Interviewer: The target is a bacterial addiction module toxin of the HicA family: MPKIVAISASKLRKIFEKAGFKCARIEGDHYVYTKPGITRPVVIPNWAEVPVFIIKNNLRTANISREEYFEILKEI

The starting antibody Fv, numbered sequentially along its heavy (HC) and light (LC) chains, is: VH: QVQLQQSGPRLVRPSQTLSLTCAISGDSITKAIYLWNWIRQSPSRGLEWLGYTHYYGRWTNDYAVSVKSRITVNPDTSRNQFTLQLNSVTPEDTALYYCAREFYTDYFDYWGQGTLVTVSS VL: QSALTQPASVSGSPGQSITISCTGTSSDGVDMDFVSWYQQHPDKAPKVLLYYVNQRASGVSSRFSGSKSGNTASLTISGLQAEDQADYHCSSSATPDHLVFGGGTKLTVL

Predicted structure:
């Protein structure tokens, strides 16, 4: 299985949009994404390179498996 | 420089409410990438996460199962602070209480100075 | 009892390397990809050393390093110094609680 690597905030936002999340708020240097049925928001810092640990935490918060992540990433 | 300054009573009687305040300087309680936590430490249980408050356009909270029925963490945006309320305390709640800023991905980068709270008659 | 297991104590001599372990499993509700390490001197608040297993916090010496193998995360302190004598705590993301701490390890520098 491929390794999760740092990607841009723009690309990460597209992944969550394809996973059914909507941008609920923009707060200065962060994007806040929500989806019905997911209790905590996904928070994406507006960085040119979002570090892997933030990506992994966002996937866990969103209940998105590693397999689902790479399936979505193929479509972007 | 971010600093967390704690205040509150150090002696609480059993069955009363333990109430502590954490004042934040050098940062804003409304930044969505930070969670504002209470953690306590005792010789018998070590470090124990209690709960947090988090702002991302609205306030949300989460609490440890062991205290969930008795705990409230309340933000105060106007004073840039947050409080711990722990109801119906017993001597088992005697501990050193910390507030801490969490980078939203599960580590605490700034801690308050700690408040030793004794629950005793 | 904690879902993360640490040894109660470890010891080493100045200049040596020592390792402190932190063990947990996903069946116990912990995610070992999100292990953090804290140093705590007597009468002081904990201070983060590492997060996400091996990422050093700002200003932390490269003498502190982290790794994970299977269900065990490790903190390694190389070139042991007298000021490294402290308590060391691991933490990890968990369910049902947001996160849990290990029981702590007392490091003695002899």
């Amino acid at each position: 299985m491929p390794k999760i690597v740092a990607i841009s905030a723009s690309k990460l936002r597209k992944i969550f949009e394809k996973a059914g999340f909507k941008c609920a708020r923009i707060e200065g240097d962060h994007y806040v994404y929500t989806k019905p049925g997911i209790t905590r928001p996904v928070v994406i810092p507006n960085w040119a390179e979002v570090p892997v640990f933030i990506i992994k935490n966002n996937l866990r918060t969103a209940n998105i498996s590693r397999e689902e992540y790479f399936e979505i990433l193929k479509e972007i | 420089q971010v600093q967390l300054q704690q205040s509150g009573p150090r002696l609480v009687r059993p069955s009363q409410t333990l109430s502590l305040t954490c004042a934040i300087s050098g940062d804003s309680i409304t930044k969505a990438i930070y969670l504002w936590n209470w953690i306590r430490q005792s010789p018998s249980r070590g470090l124990e996460w209690l709960g947090y408050t988090h702002y991302y356009g609205r306030w949300t909270n989460d609490y440890a199962v062991s205290v969930k029925s008795r705990i409230t963490v309340n933000p105060d945006t106007s004073r840039n602070q947050f409080t711990l309320q722990l109801n119906s305390v017993t001597p088992e709640d005697t501990a050193l209480y910390y507030c801490a800023r969490e980078f939203y991905t599960d580590y605490f980068d700034y801690w308050g100075q700690g408040t030793l709270v004794t629950v005793s008659s | 009892q904690s879902a993360l297991t640490q040894p109660a104590s470890v010891s080493g001599s100045p200049g040596q390397s020592i390792t402190i372990s932190c063990t947990g499993t996903s069946s116990d509700g912990v995610d070992m990809d999100f292990v953090s390490w804290y140093q705590q001197h007597p009468d002081k608040a904990p201070k983060v050393l590492l997060y996400y297993v091996n990422q050093r916090a700002s200003g932390v010496s490269s003498r502190f390093s982290g790794s994970k193998s299977g269900n065990t995360a490790s903190l390694t302190i190389s070139g042991l110094q007298a000021e490294d004598q402290a308590d060391y705590h691991c933490s990890s993301s968990a369910t049902p609680d947001h996160l849990v701490f290990g029981g702590g390890t007392k490091l003695t520098v002899l």

Designer: Every structure and outcome here is a computed prediction, with no experimental measurement behind it.

Interviewer: What does HC D106Y, in CDR-H3, do?

Designer: It ranks higher and becomes the template for the next design. Aspartate forms a salt bridge with target R60, whereas tyrosine hydrogen-bonds to target R40 and lies against target N57. LC D31 takes over the salt bridge, so the ring seems to add contact without leaving that charge unpaired.

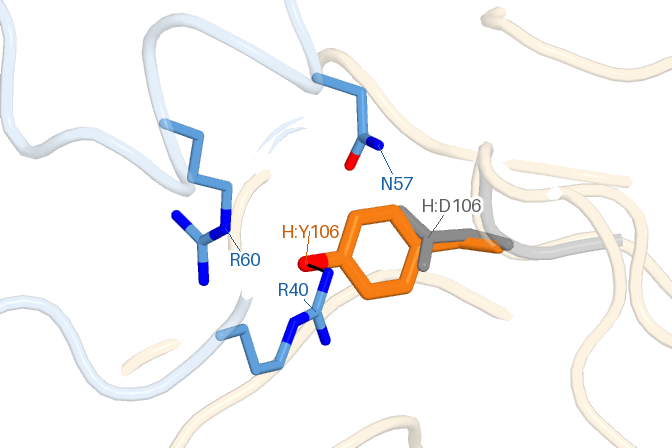
HC D106Y, with the old side chain gray, the new one orange, and target R40, N57 and R60 blue. In every panel, a dashed line is a polar contact in that particular model; only those that persist from model to model count as bonds in the text.

Interviewer: How about HC L35F, HC T105L and LC D97N together?

Designer: They come out far ahead, and all three enter the template. In CDR-H1, phenylalanine reaches target R40 and P41, where leucine has no stable contact. In CDR-H3, HC L105 keeps threonine's contacts with target F53 and I54 and adds N57. LC position 97 has no lasting partner either way. Fuller packing is a plausible reason, but no single replacement can take the credit.

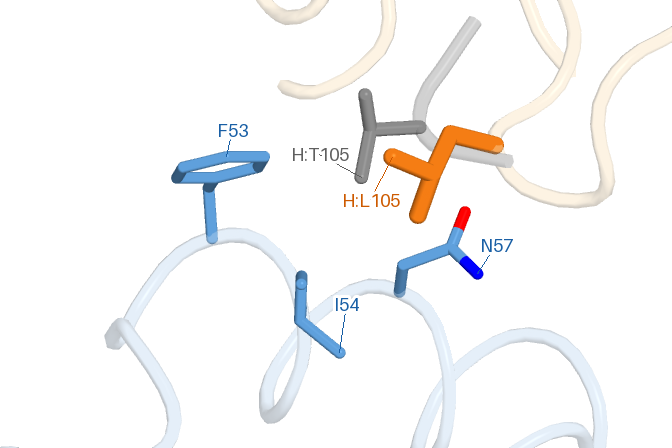
HC T105L beside target F53, I54 and N57.

Interviewer: And LC A94I, in CDR-L3?

Designer: It ranks lower, so the template stays. Either side chain only grazes target R60. Contacts disappear elsewhere, including the hydrogen bond from LC H98 to target R40, which suggests that the branched side chain disturbs its surroundings.

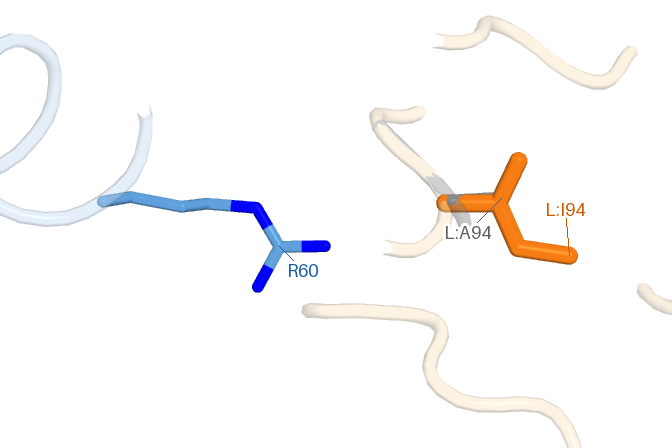
LC A94I beside target R60.

Interviewer: What happens with HC Y52R, HC Y55R and LC S93D?

Designer: That design falls far behind. In CDR-H2, HC R52 turns a faint contact into a positive charge beside target R40, and HC R55 loses tyrosine's packing against target R25. LC D93 trades serine's hydrogen bonds to target R60 for a salt bridge. Repulsion between arginines may outweigh that pairing.

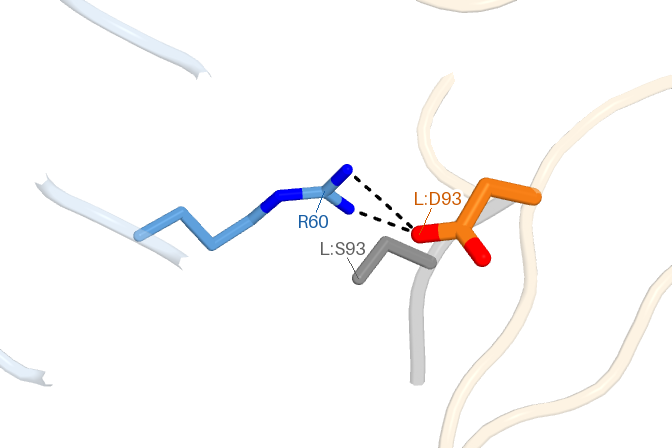
LC S93D with target R60.

Interviewer: What of HC K31Y, G57W and Y104W, one in each heavy-chain CDR?

Designer: Together they rank lower. HC Y31 meets target E27 more fully than lysine does, while HC position 57 remains peripheral. HC W104 reaches target P45 and I54 but gives up tyrosine's hydrogen bonds to target H30 and, through the backbone, N57. The added aromatic surface may not repay those losses.

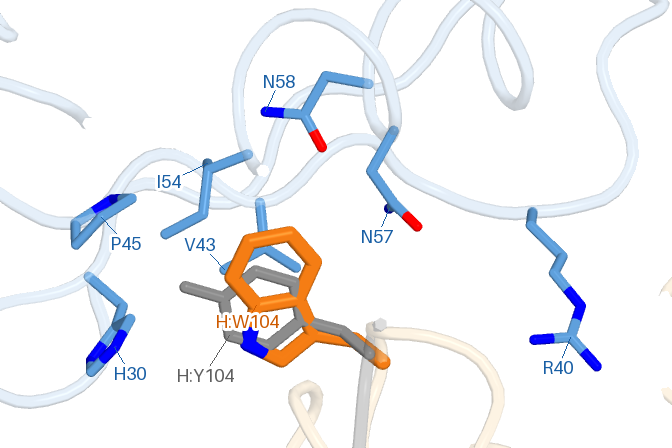
HC Y104W among target H30, V43, P45, I54 and N57.

Interviewer: Suppose the replacements are HC R58K, L105P and Y106S.

Designer: The design ranks far lower. HC position 58 has no steady partner before or after. Proline loses leucine's contact with target I54. Serine only skims target R40 and N57, where tyrosine rests against both, reaches target R60 and hydrogen-bonds to target T61. CDR-H3 probably fills the site less well.

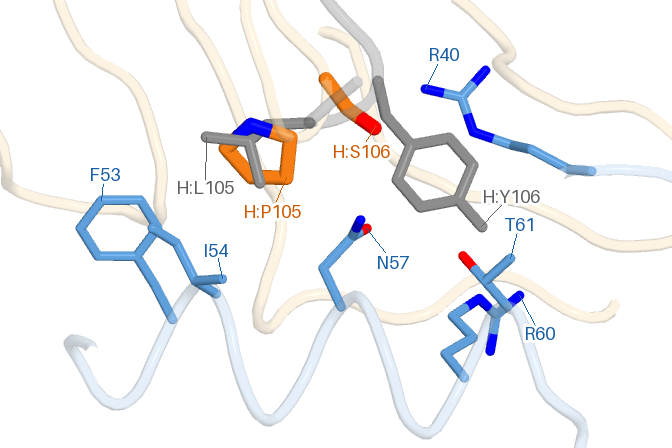
HC L105P and Y106S with target R40, F53, I54, N57, R60 and T61.

Interviewer: How does HC E102Y, in CDR-H3, fare?

Designer: It comes out far behind. Glutamate forms a salt bridge with target R40, which neutral tyrosine cannot supply. That loss may be responsible, but the prediction cannot place this antibody reliably, so its new contacts are unknown.

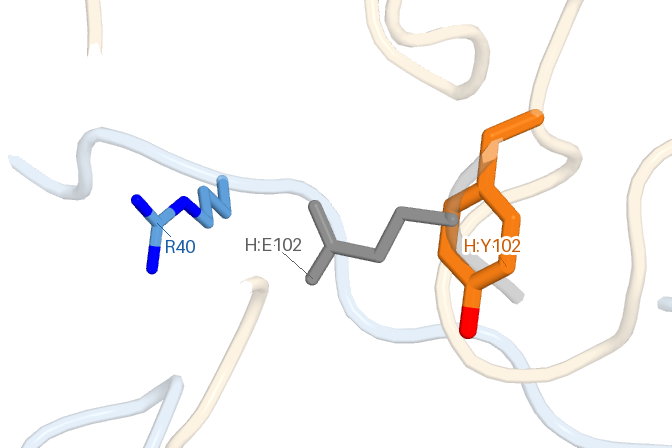
HC E102Y with target R40.

Interviewer: And HC F35D?

Designer: This ranks far below the template. Aspartate makes a salt bridge with target R40, but the ring's packing against target R40 and P41 is gone. This position apparently needs a broad surface against arginine and proline more than it needs an opposite charge.

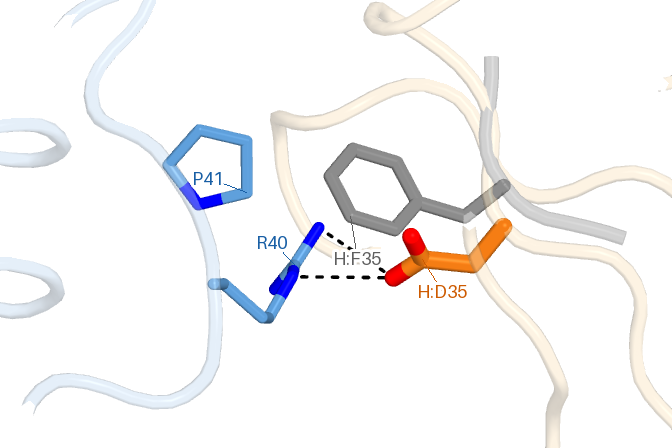
HC F35D beside target R40 and P41.

Interviewer: What about HC I33H, in the same loop?

Designer: The prediction puts it far behind. Isoleucine sits against target H30, while histidine only brushes target E27, H30 and V43. A flat, polar ring seems a poor substitute for a branched hydrocarbon here.

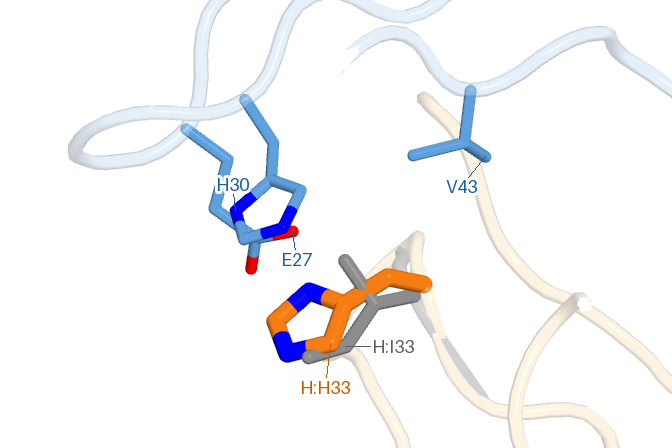
HC I33H near target E27, H30 and V43.

Interviewer: How do HC F103N, LC F34W and LC S93K do together?

Designer: They rank lower. HC position 103 loses a marginal contact with target R40. In CDR-L1, phenylalanine covers target K56, N57 and R60, but tryptophan retains only N57. Lysine puts a positive charge near target R60 in place of serine's hydrogen bonds, and the HC E102 salt bridge also disappears. Any of these could contribute.

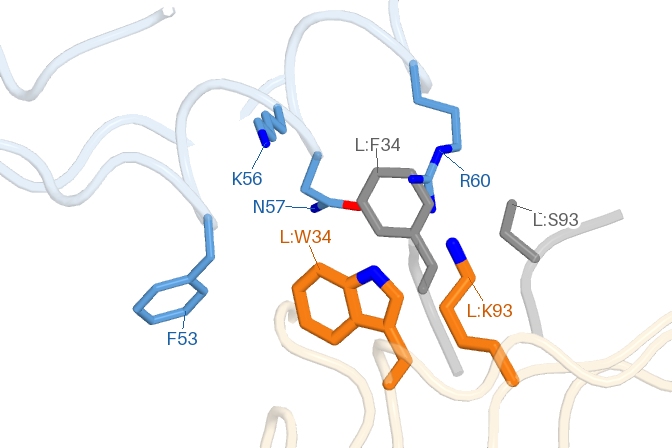
LC F34W and S93K with target F53, K56, N57 and R60.

Interviewer: What does HC T60N, in CDR-H2, change?

Designer: It ranks about level, and the template keeps threonine. Asparagine turns a glancing contact with target T39 into a hydrogen bond to its backbone, while HC F35 loses touch with target P41. The effects may cancel.

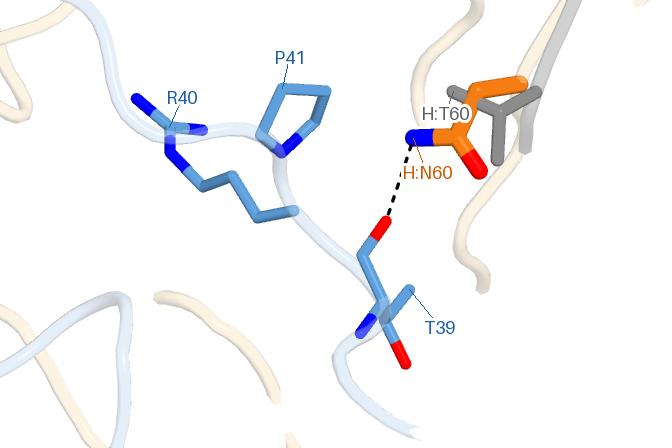
HC T60N near target T39, R40 and P41.

Interviewer: And HC Y56L, also in CDR-H2?

Designer: It comes out ahead and becomes the template. Leucine keeps tyrosine's contacts with target A24, V32 and P41, and exchanges target T34 for R25. HC A32 now meets target R25 and V32, and HC I33 gains a backbone hydrogen bond to target E27. Although some contacts elsewhere are lost, the smaller side chain may let CDR-H1 settle against the target's strands.

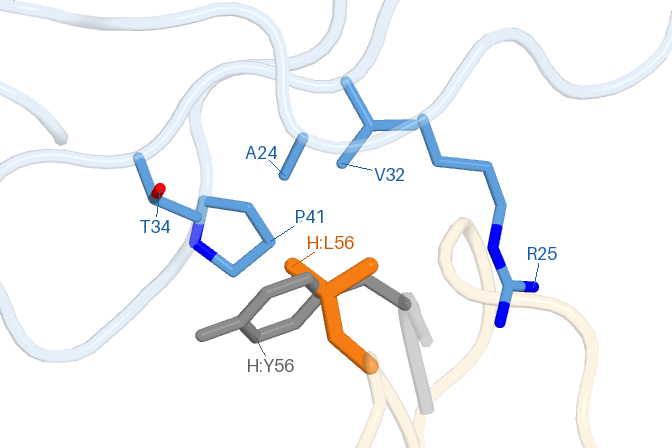
HC Y56L among target A24, R25, V32, T34 and P41.

Interviewer: Where does HC E102D land?

Designer: It lands behind the new template. Both acids form the salt bridge with target R40, so that contact does not explain the result. Aspartate's shorter reach may shift the neighboring loops, since HC A32 loses target R25 and HC I33 loses its hydrogen bond to target E27.

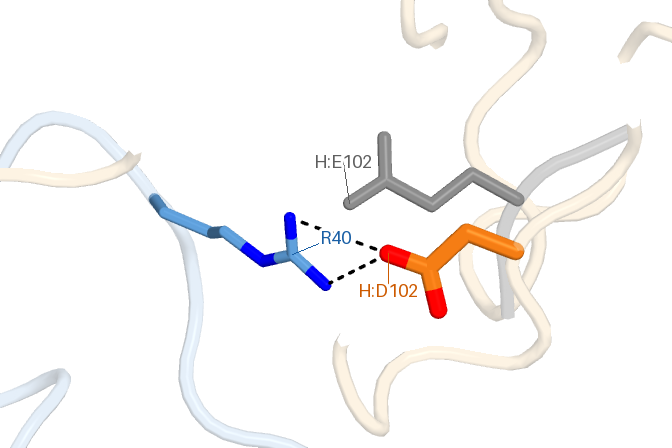
HC E102D with target R40.

Interviewer: What about HC L105Y?

Designer: It ranks lower. Leucine lies against I54 and N57 on the target's helix. Tyrosine instead meets target R40 and hydrogen-bonds to the backbone of target P41. Leaving the helix appears to cost more than the new contacts return.

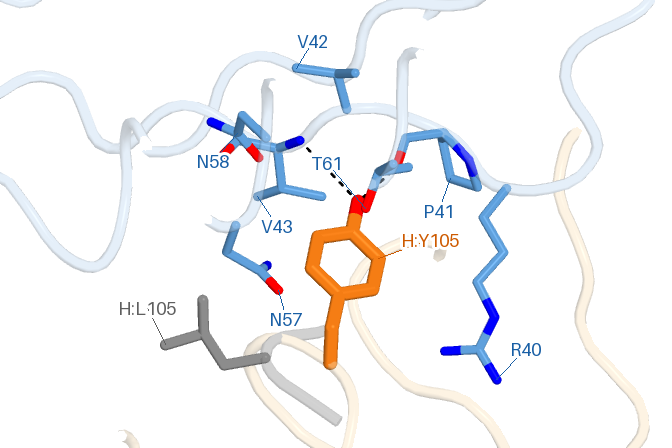
HC L105Y near target R40, P41 and N57.

Interviewer: And HC H54R, in CDR-H2?

Designer: That design trails far behind. Both residues contact target P41, and arginine adds a hydrogen bond to the backbone of target T39, while HC A32 loses target R25. These changes hardly explain so large a drop, though extra positive charge near target R40 might.

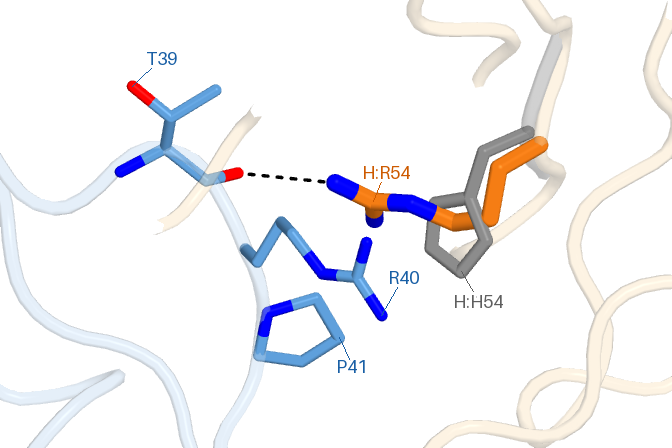
HC H54R beside target T39, R40 and P41.

Interviewer: How does the combination of HC F35W, LC Y51L and LC P96Y compare?

Designer: It is roughly tied, so the template stands. Tryptophan keeps phenylalanine's contact with target R40 and adds P41. In the framework, LC L51 meets target F53 as tyrosine does. LC position 96 loses its backbone hydrogen bond to target R60, but LC A94 gains one, which may compensate.

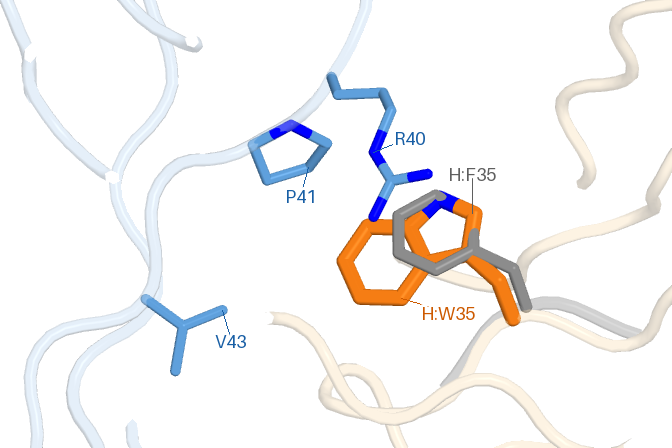
HC F35W with target R40, P41 and V43.

Interviewer: What happens with HC L56F, Y104N and L105P?

Designer: They rank far lower. In the template, HC L56 lies on the target's strands, HC Y104 covers target H30 and V43, and HC L105 meets target I54 and N57. The altered antibody has no dependable predicted placement, so disrupted packing is only a guess, and no one replacement can be blamed.

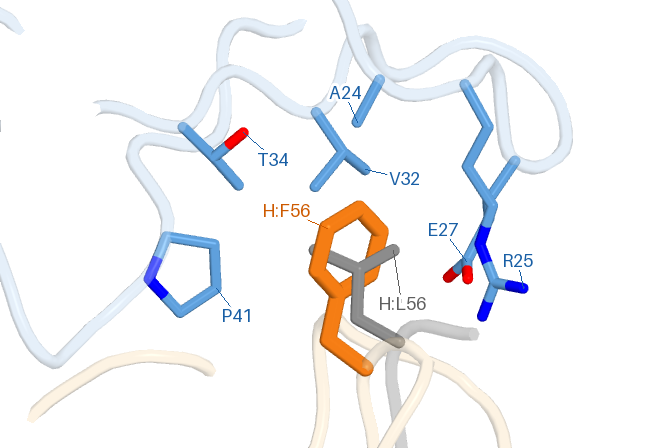
HC L56F with target A24, R25, V32 and P41.

Interviewer: Which design is best overall?

Designer: The one carrying HC L35F, Y56L, T105L and D106Y with LC D97N, which ranks far above the start: VH: QVQLQQSGPRLVRPSQTLSLTCAISGDSITKAIYFWNWIRQSPSRGLEWLGYTHYLGRWTNDYAVSVKSRITVNPDTSRNQFTLQLNSVTPEDTALYYCAREFYLYYFDYWGQGTLVTVSS VL: QSALTQPASVSGSPGQSITISCTGTSSDGVDMDFVSWYQQHPDKAPKVLLYYVNQRASGVSSRFSGSKSGNTASLTISGLQAEDQADYHCSSSATPNHLVFGGGTKLTVL

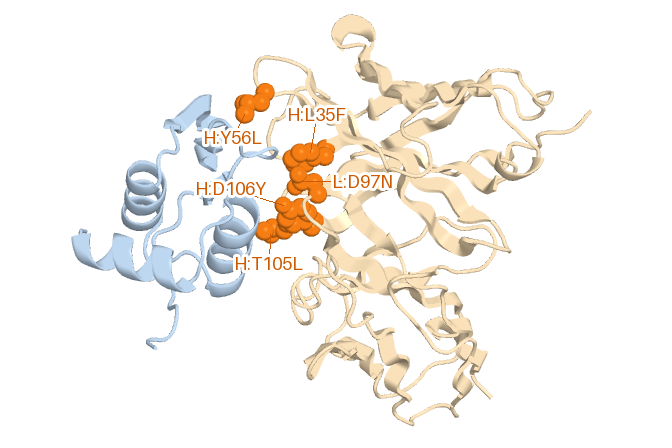
The whole final complex, with the target pale blue, the binder pale orange and side chains that differ from the start as orange spheres.

Interviewer: What does this target want from a binder?

Designer: The predictions favor surrounding target R40 with both charge and rings: glutamate at HC 102 for the salt bridge, tyrosine at HC 106, and phenylalanine at HC 35, where tryptophan also seems tolerated. They favor aliphatic side chains nearby, with HC I33 against target H30 and V43, HC L56 against the target's strands, and HC L105 against its helix.

The best design also keeps HC Y104 on target H30 and V43, light-chain aromatics around target F53, and LC D31, F34 and S93 around target R60, though no design tests these individually.

The predictions disfavor positive charge near the target's arginines, most directly at HC 54 and, within combined replacements, at HC 52, HC 55 and LC 93. They also disfavor shortening or removing the acid at HC 102, histidine at HC 33, aspartate at HC 35, and extra bulk at HC 105 or LC 94. At HC 35 and HC 105, a new salt bridge or hydrogen bond does not appear to make up for the packing it displaces.